Design review of a minibinder against dethiobiotin synthetase BioD

The target is the ATP-dependent dethiobiotin synthetase BioD.

Target sequence: MKEFFITGTDTDAGKTHVTSLLLKLLAQHKKQAIGFKPLASGCEMAFDQLVNADALILMESATVSAKYDIINPFAFAPAIAPHIAAEQAGVTITADKLSSAYKNVKQQGADYILTEGAGGWALPISNTDYLYNWVKAEQLPVILVVGMKLGCLNHALLTAAHMQSMGINCIGWIANQVDPNMDEYQANLDSLKLRLPFPILAISPYSEQTPKLQIYKTLLENFALNT

Starting binder sequence: MSKNKKKVKEIAIADPDKYGDDPPPPILYLAKTDGDAIEIIFYAKKSKVNEKNLNAVRRLGDKLKKKMPNVESVSIEIVD

Predicted structure:
């Protein structure tokens, strides 16, 4: 079983896009993979079911099928911070509930589980807890998606510093070009390569049609995708 | 080249165990062609269709098109 947690430098870093591409990479290598979106706000109520677009994208990209509620167990309609939405719905989100939901995903017969976070790394799940505490408790290897845009150096470096302070196993980062017009894109990419304490795994260039990852050897090694 | 290379993926959004003998739509139906283009079709049961449900599916479709650059179309098909 290979398990990864995908987090981002902020809400708009492109976690879903990158996770979808990683699931599609695994599909291309004939791997049994499932995507997990445990927590989502801003869900649409359609036919008496709360539905999140990110969860649907992960389900489309996965090679292992599961019921929607297994993939996205904590769904909330308001497009606000998930812990605030949970409080308004009278729902308490805890690490134990997240672990129980994750156990259900482990039972679906996949060999790879890619869990997508919500928001950035330091996401509150209640007044007293953060999603990263669950990630540490499950000992999940972490992939940091860096949304390449103005301000990304600060977000990436602060996120990395926090991960190191907690002893998080971050296996690397993925540069996702979210702004096609970012000034000095290559200089910023090179600065992150120099400053981040873990390796670059892939580059996701901006594309309006067929996005493709530029994959580094370290990603293939961590995914056990030997050429 | 094979004419049967079209791939279809179906996602059941509603859990039939929660809705008894009349399971509600929609079923997310994603059809891929031999190219990279994706067509998204939401199948909706006629007896469950109303304006609120259709608008929610349209908003989902808009979000999917925005997040998936190779989505060419999103449509709703009403079924018995």
């Amino acid at each position: 079983m290979k398990e990864f947690f995908i987090t981002g430098t902020d809400t708009d870093a492109g976690k879903t896009h990158v996770t979808s591409l990683l699931l599609k990479l695994l599909a291309q290598h004939k791997k049994q993979a499932i995507g997990f979106k445990p927590l989502a706000s801003g869900c649409e109520m359609a036919f008496d079911q709360l539905v999140n677009a990110d969860a649907l994208i992960l389900m489309e990209s996965a090679t292992v099928s599961a019921k929607y509620d297994i993939i996205n167990p904590f769904a909330f309609a308001p497009a606000i911070a998930p812990h605030i939405a949970a409080e308004q719905a009278g729902v308490t989100i805890t690490a134990d509930k997240l672990s129980s939901a994750y156990k259900n995903v482990k039972q679906q017969g996949a060999d790879y589980i890619l869990t997508e976070g919500a928001g950035g790394w330091a996401l509150p799940i209640s007044n007293t807890d953060y999603l990263y505490n669950w990630v540490k408790a499950e000992q999940l290897p972490v992939i940091l998606v860096v949304g390449m845009k103005l301000g990304c150096l600060n977000h990436a470096l602060l996120t990395a510093a926090h991960m190191q302070s907690m002893g998080i196993n971050c296996i690397g980062w993925i540069a996702n070009q979210v702004d096609p017009n970012m000034d000095e894109y290559q200089a910023n990419l090179d600065s992150l390569k120099l400053r981040l304490p873990f390796p670059i795994l892939a580059i996701s260039p901006y594309s309006e049609q067929t996005p493709k990852l530029q994959i580094y050897k370290t990603l293939l090694e961590n995914f056990a995708l030997n050429t | 080249m094979s004419k049967n290379k079209k791939k279809v993926k179906e996602i059941a959004i509603a859990d039939p165990d929660k809705y008894g003998d009349d399971p509600p739509p929609p079923i997310l139906y994603l059809a891929k062609t031999d190219g990279d283009a994706i067509e998204i079709i939401f199948y909706a049961k006629k007896s469950k269709v109303n304006e609120k449900n259709l608008n929610a599916v349209r908003r989902l479709g808009d979000k999917l098109k925005k997040k998936m650059p190779n989505v060419e179309s999103v449509s709703i098909e009403i079924v018995d």

All structures here are computed, and each binding outcome is a judgment of a modelled interface rather than a measurement.

Trial 1 makes the edit Thr33→Glu in the starting design and is predicted to leave binding about the same. Neither side chain at this binder loop position holds a lasting contact with the target, so the added charge has no partner in this model. The starting design remains the incumbent.

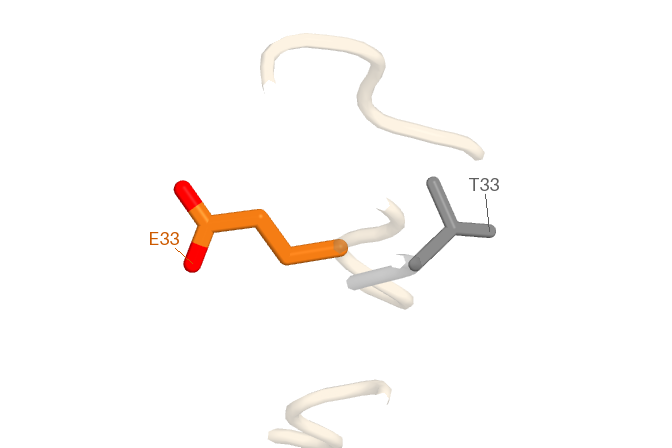
Thr33→Glu, with the old side chain in gray and the new one in orange; target residues, blue in the close-ups, are too distant to be drawn here. In every panel, a dashed line is a polar contact in that particular model; the description keeps to bonds found in a majority of the models.

Trial 2 tries Asn70→Gly, with no appreciable change in predicted binding. The asparagine, in a binder loop, has no persistent target contact, and the glycine only brushes the target's Glu208 and Gln209. The side chain appears to contribute little, and the incumbent stays.

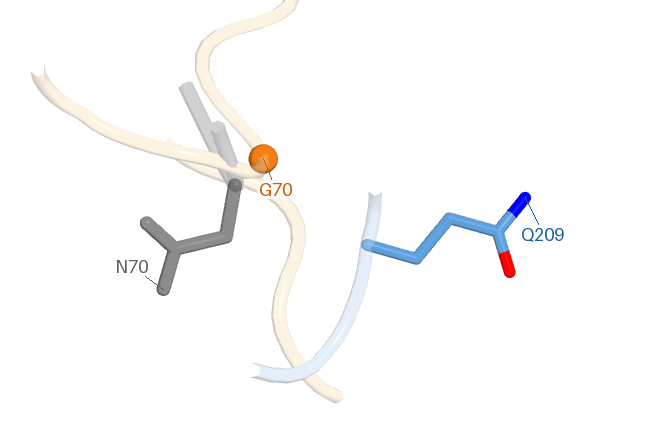
Asn70→Gly beside the target's Gln209.

Trial 3 combines Ala44→Gly and Ala56→Gly, and predicted binding holds level. The binder's loop residue Ala44 rests against the target's Phe47, and Ala56, in the binder's helix, against the target's Ala46. The glycines keep only glancing contacts. Meanwhile the binder's Tyr19 gains a hydrogen bond to the target's Gln49 and its Lys48 a salt bridge to the target's Asp48, which may offset the lost methyl groups. Neither edit is kept.

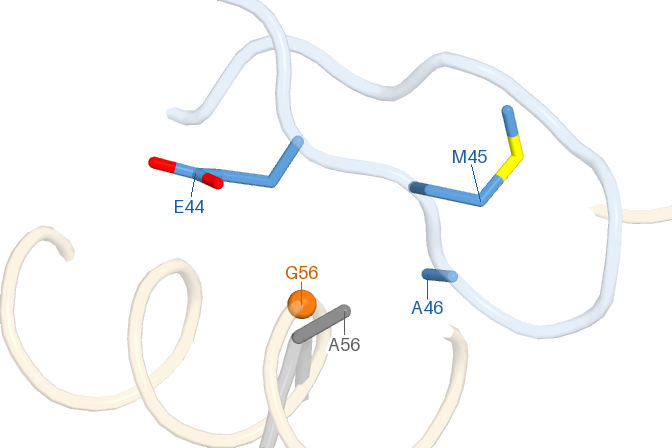
Ala56→Gly with the target's Glu44, Met45 and Ala46.

In trial 4, Asn53→Val is predicted to diminish binding. This asparagine in the binder's helix both lies against the target's Phe47 and hydrogen-bonds to its backbone. Valine keeps the nonpolar contact but has no polar group to make the bond, and the binder's Lys48 also leaves Phe47. The likely lesson is that a position beside an aromatic ring can still need a polar side chain. Asn53 is retained.

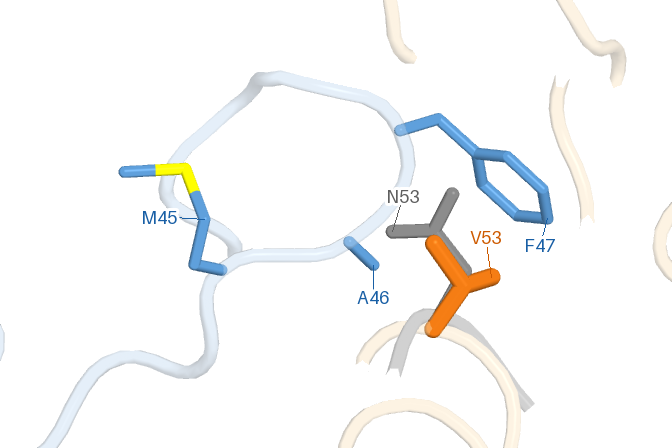
Asn53→Val with the target's Met45, Ala46 and Phe47.

Trial 5 pairs Asp15→Asn with Ile38→Glu and is predicted to have little effect on binding. The binder's loop residue Asp15 forms a salt bridge with the target's Lys67 but sits near the like-charged target Asp69. Asparagine gives up both the attraction and the repulsion and hydrogen-bonds to Asp69, plausibly an even trade. In the binder's third strand, Ile38 only grazes the target's Lys24 and Glu60, and glutamate makes no lasting contact. The incumbent is unchanged.

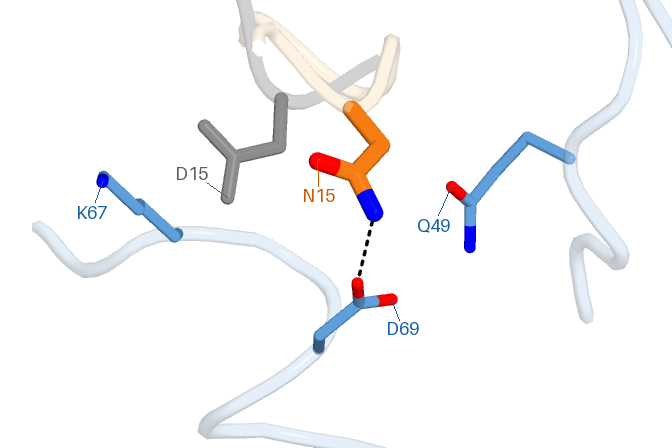
Asp15→Asn with the target's Gln49, Lys67 and Asp69.

Trial 6 introduces Pro26→Ile, which is predicted to boost binding. Both residues, in the binder's second strand, lie against the target's Phe47. Isoleucine offers the ring a larger hydrophobic surface and suits a strand better than proline, and either property could explain the gain. Elsewhere, the binder's Asn70 picks up a backbone hydrogen bond with the target's Glu208, and the binder's Asp15 no longer crowds the target's Asp69. This design becomes the incumbent.

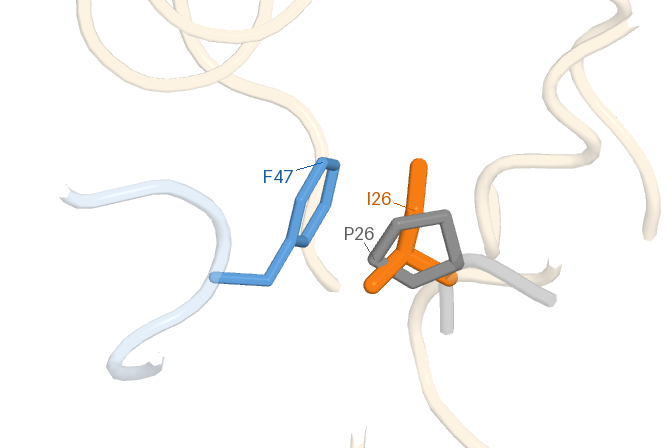
Pro26→Ile beside the target's Phe47.

Trial 7 adds Tyr29→Arg and Thr33→Glu, which together are predicted to boost binding. Position 29, in the binder's second strand, has no regular target contact before or after, whereas Glu33 now hydrogen-bonds to the target's Thr210. Packing also shifts: the binder's Ile13, Ile38 and Phe42 gain contacts with the target's Tyr68, Glu60 and Ala46 respectively, while the binder's Pro25 leaves the target's Phe47 and its Leu28 leaves the target's Leu56. Thr33→Glu alone was neutral in the starting design and Tyr29→Arg is not tested alone, so the credit belongs to the pair. Both edits join Ile26 in the new incumbent.

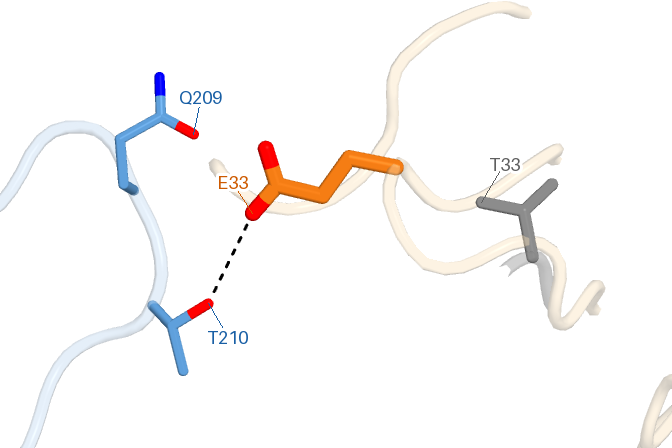
Thr33→Glu with the target's Gln209 and Thr210, the old binder laid onto the new pose.

With Lys63→Gln in trial 8, predicted binding is essentially unchanged. The lysine reaches from the binder's helix to form a salt bridge with the target's Glu44 and a hydrogen bond to the backbone of the target's Gly42. Glutamine replaces these with a hydrogen bond to Glu44. A neutral donor seems sufficient, perhaps because the binder's Arg59 already pairs with that glutamate. The incumbent keeps its lysine.

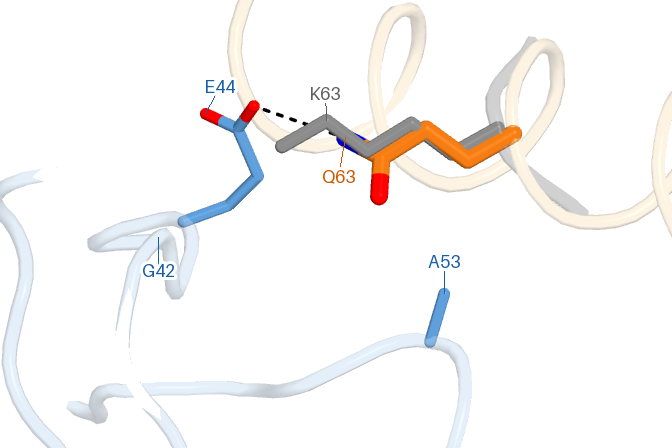
Lys63→Gln with the target's Gly42, Glu44 and Ala53.

Trial 9 makes Pro23→Val and Ala44→Val, a combination predicted to diminish binding. Binder loop position 23 stays clear of the target, and Val44 touches the target's Phe47 as the alanine did. However, the contacts that the binder's Ile13, Ile38 and Phe42 gained in trial 7 disappear. Since glycine was tolerated at position 44, a branched side chain may be too bulky there, but removing the proline could equally have altered its loop. Both edits are dropped.

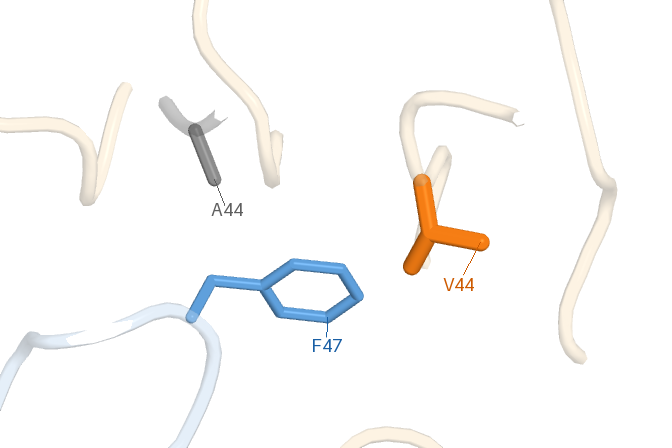
Ala44→Val beside the target's Phe47, the old binder laid onto the new pose.

Trial 10 brings Lys63→Gln and Asn70→Gly together, and binding is predicted to stay much as it is. The binder's Gln63 again trades the lysine's interactions for a hydrogen bond to the target's Glu44. The incumbent's Asn70 only skims the target's Lys24 and Gln209, while Gly70 makes a backbone hydrogen bond with the target's Glu208. The binder's Lys32 also comes near the like-charged target Lys24. Neither edit is adopted.

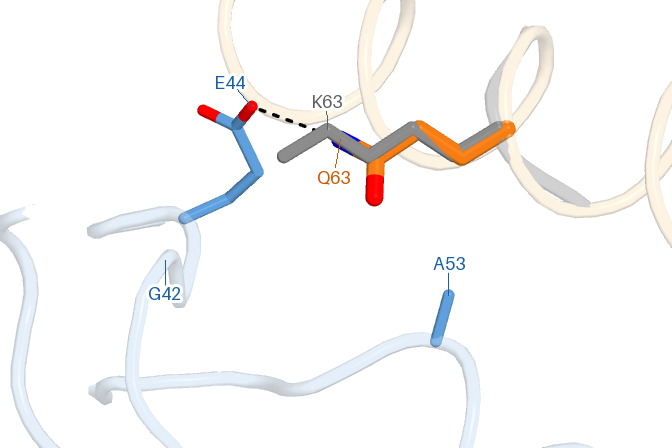
Lys63→Gln with the target's Gly42, Glu44 and Ala53.

Trial 11 applies Asn70→Gly alone to the incumbent and is predicted to be neutral for binding. The backbone bond to the target's Glu208 reappears, as does the approach of the binder's Lys32 to the target's Lys24, so both follow from the glycine edit. They may cancel, or each may simply be minor. Asn70 stays.

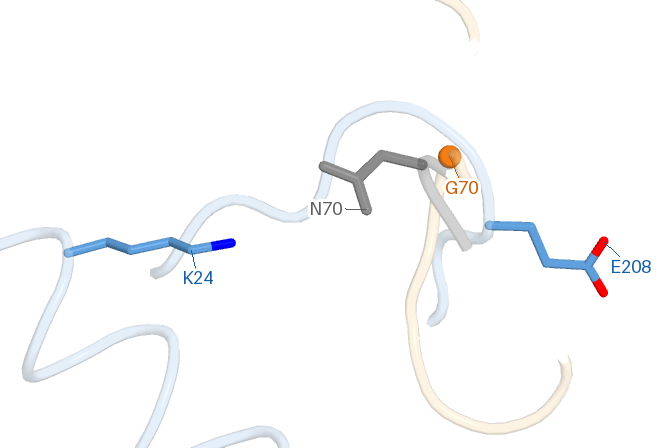
Asn70→Gly with the target's Lys24 and Glu208.

Trial 12 reverses a charge with Glu72→Lys and is predicted to diminish binding. Neither residue, in the binder's fourth strand, keeps any contact with the target, so direct interactions do not explain the result. The binder's Ile11 and Ile38 do lose the target's Glu60, and its Ile13 loses the target's Tyr68, which suggests an indirect effect on how the binder sits. The edit is discarded.

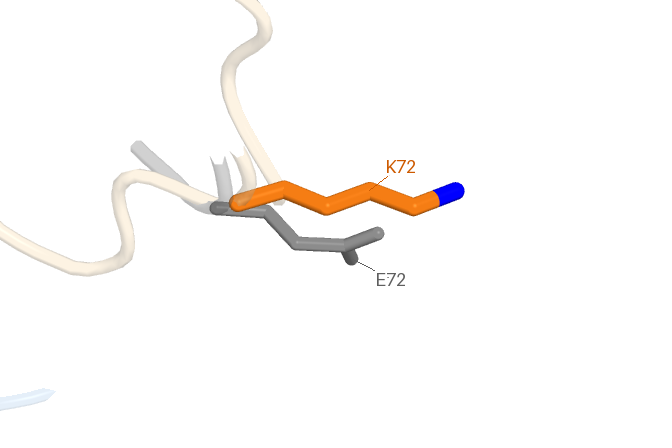
Glu72→Lys, with no target residue near enough to draw.

Trial 13 reverses a charge with Lys52→Glu, leaving predicted binding about level. This position in the binder's helix engages the target with neither side chain, and no contact changes are noted elsewhere. The incumbent stands.

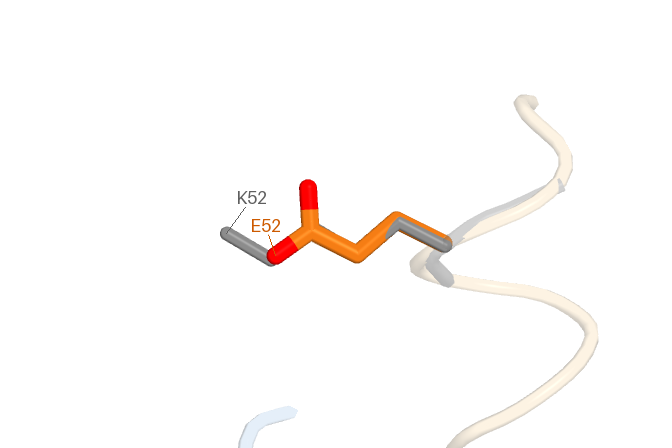
Lys52→Glu, with no target residue near enough to draw.

In trial 14, Asp15→Glu and Ile26→Arg are predicted to diminish binding sharply. The binder's Glu15 preserves the salt bridge to the target's Lys67 and adds packing against it, but Arg26 loses the contact with the target's Phe47. Salt bridges from the binder's Lys32 and Lys48 to the target's Glu60 and Asp48 also break. The edits are not separated, though arginine is the likelier cause, since both nonpolar residues seen at position 26 touch the ring. Neither is carried forward.

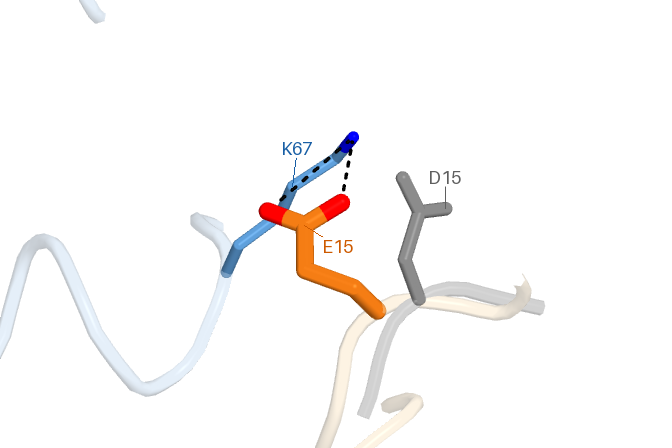
Asp15→Glu beside the target's Lys67.

Trial 15 enlarges side chains with Ala12→Ile and Val49→Ile, and the pair is predicted to diminish binding by a wide margin. Position 12, in the binder's first strand, only grazes the target's Tyr68 either way, while the binder's loop residue Ile49 makes fuller contact with the target's Phe47 than valine did. Yet the binder's Ile13, Ile38 and Phe42 lose their trial 7 contacts, and its Asp15 again nears the target's Asp69. The added bulk may disturb the binder's own packing, although neither edit can be singled out. The incumbent is retained.

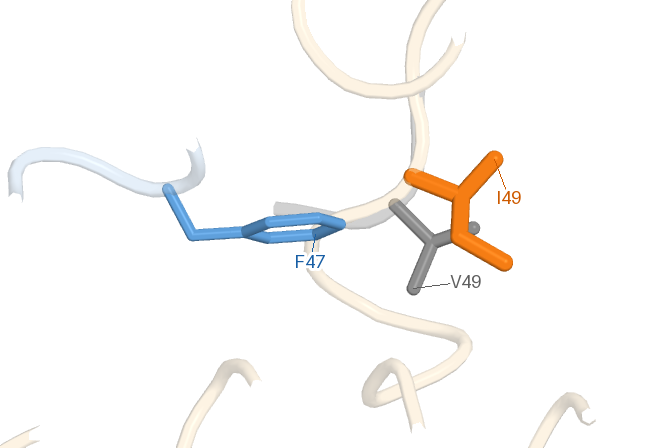
Val49→Ile beside the target's Phe47.

Trial 16 places Ala56→Glu and Lys67→Glu in the binder's helix and is predicted to diminish binding greatly. The binder's Lys67 lies along the target's Ala53 and Ile57 and forms a salt bridge with its Asp54. Glutamate loses these contacts and sets a negative charge beside that aspartate. At binder position 56, contact shifts from the target's Ala46 to its Met45. The charge reversal is the most evident liability, but Glu56 may contribute on this acidic surface. Both edits are set aside.

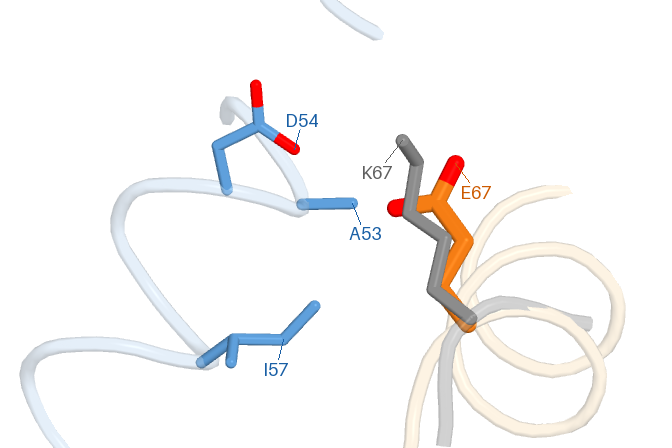
Lys67→Glu with the target's Ala53, Asp54 and Ile57.

The best design overall is the incumbent from trial 7, carrying Pro26→Ile, Tyr29→Arg and Thr33→Glu. Together these are predicted to boost binding greatly over the start, and the interface is modelled with confidence.

Final binder sequence: MSKNKKKVKEIAIADPDKYGDDPPPIILRLAKEDGDAIEIIFYAKKSKVNEKNLNAVRRLGDKLKKKMPNVESVSIEIVD

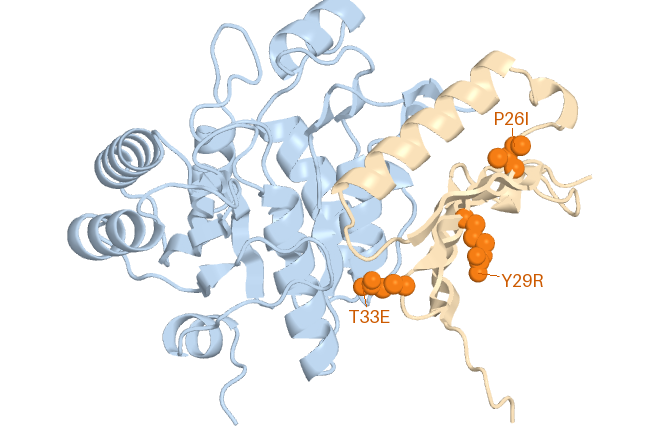
The final complex, with the target in pale blue, the binder in pale orange and the side chains that differ from the start as orange spheres.

The predictions favor a binder that surrounds the target's Phe47, here with Ile26, Phe42, Ala44, Lys48, Asn53 and Val57. Position 26 does best with a branched hydrophobic residue, position 53 with a side chain that can hydrogen-bond to the target backbone, and position 44 appears safest small. The binder's Ile11, Ile13, Leu60, Leu64 and Met68 extend the nonpolar contact across the target's Val51, Ala53, Leu56, Ile57, Met59 and Tyr68, though none of these binder positions was varied.

Around that patch, the models favor positive charge facing the target's acids: binder Lys67 at Asp54, Arg59 at Glu44, Lys32 at Glu60 and Lys48 at Asp48. Binder position 63 can make do with a neutral donor, and positions 52 and 70 tolerate the changes tried. Arg29 and Glu33 are best kept as a pair, with Glu33 reaching the target's Thr210.

The changes to avoid, by these predictions, are valine at binder position 53 and lysine at 72, along with the combinations that put arginine at 26, glutamate at 56 and 67, valine at 23 and 44, or isoleucine at 12 and 49. A new contact with Phe47 does not by itself raise predicted binding, and even an edit away from the target can unsettle the modelled interface.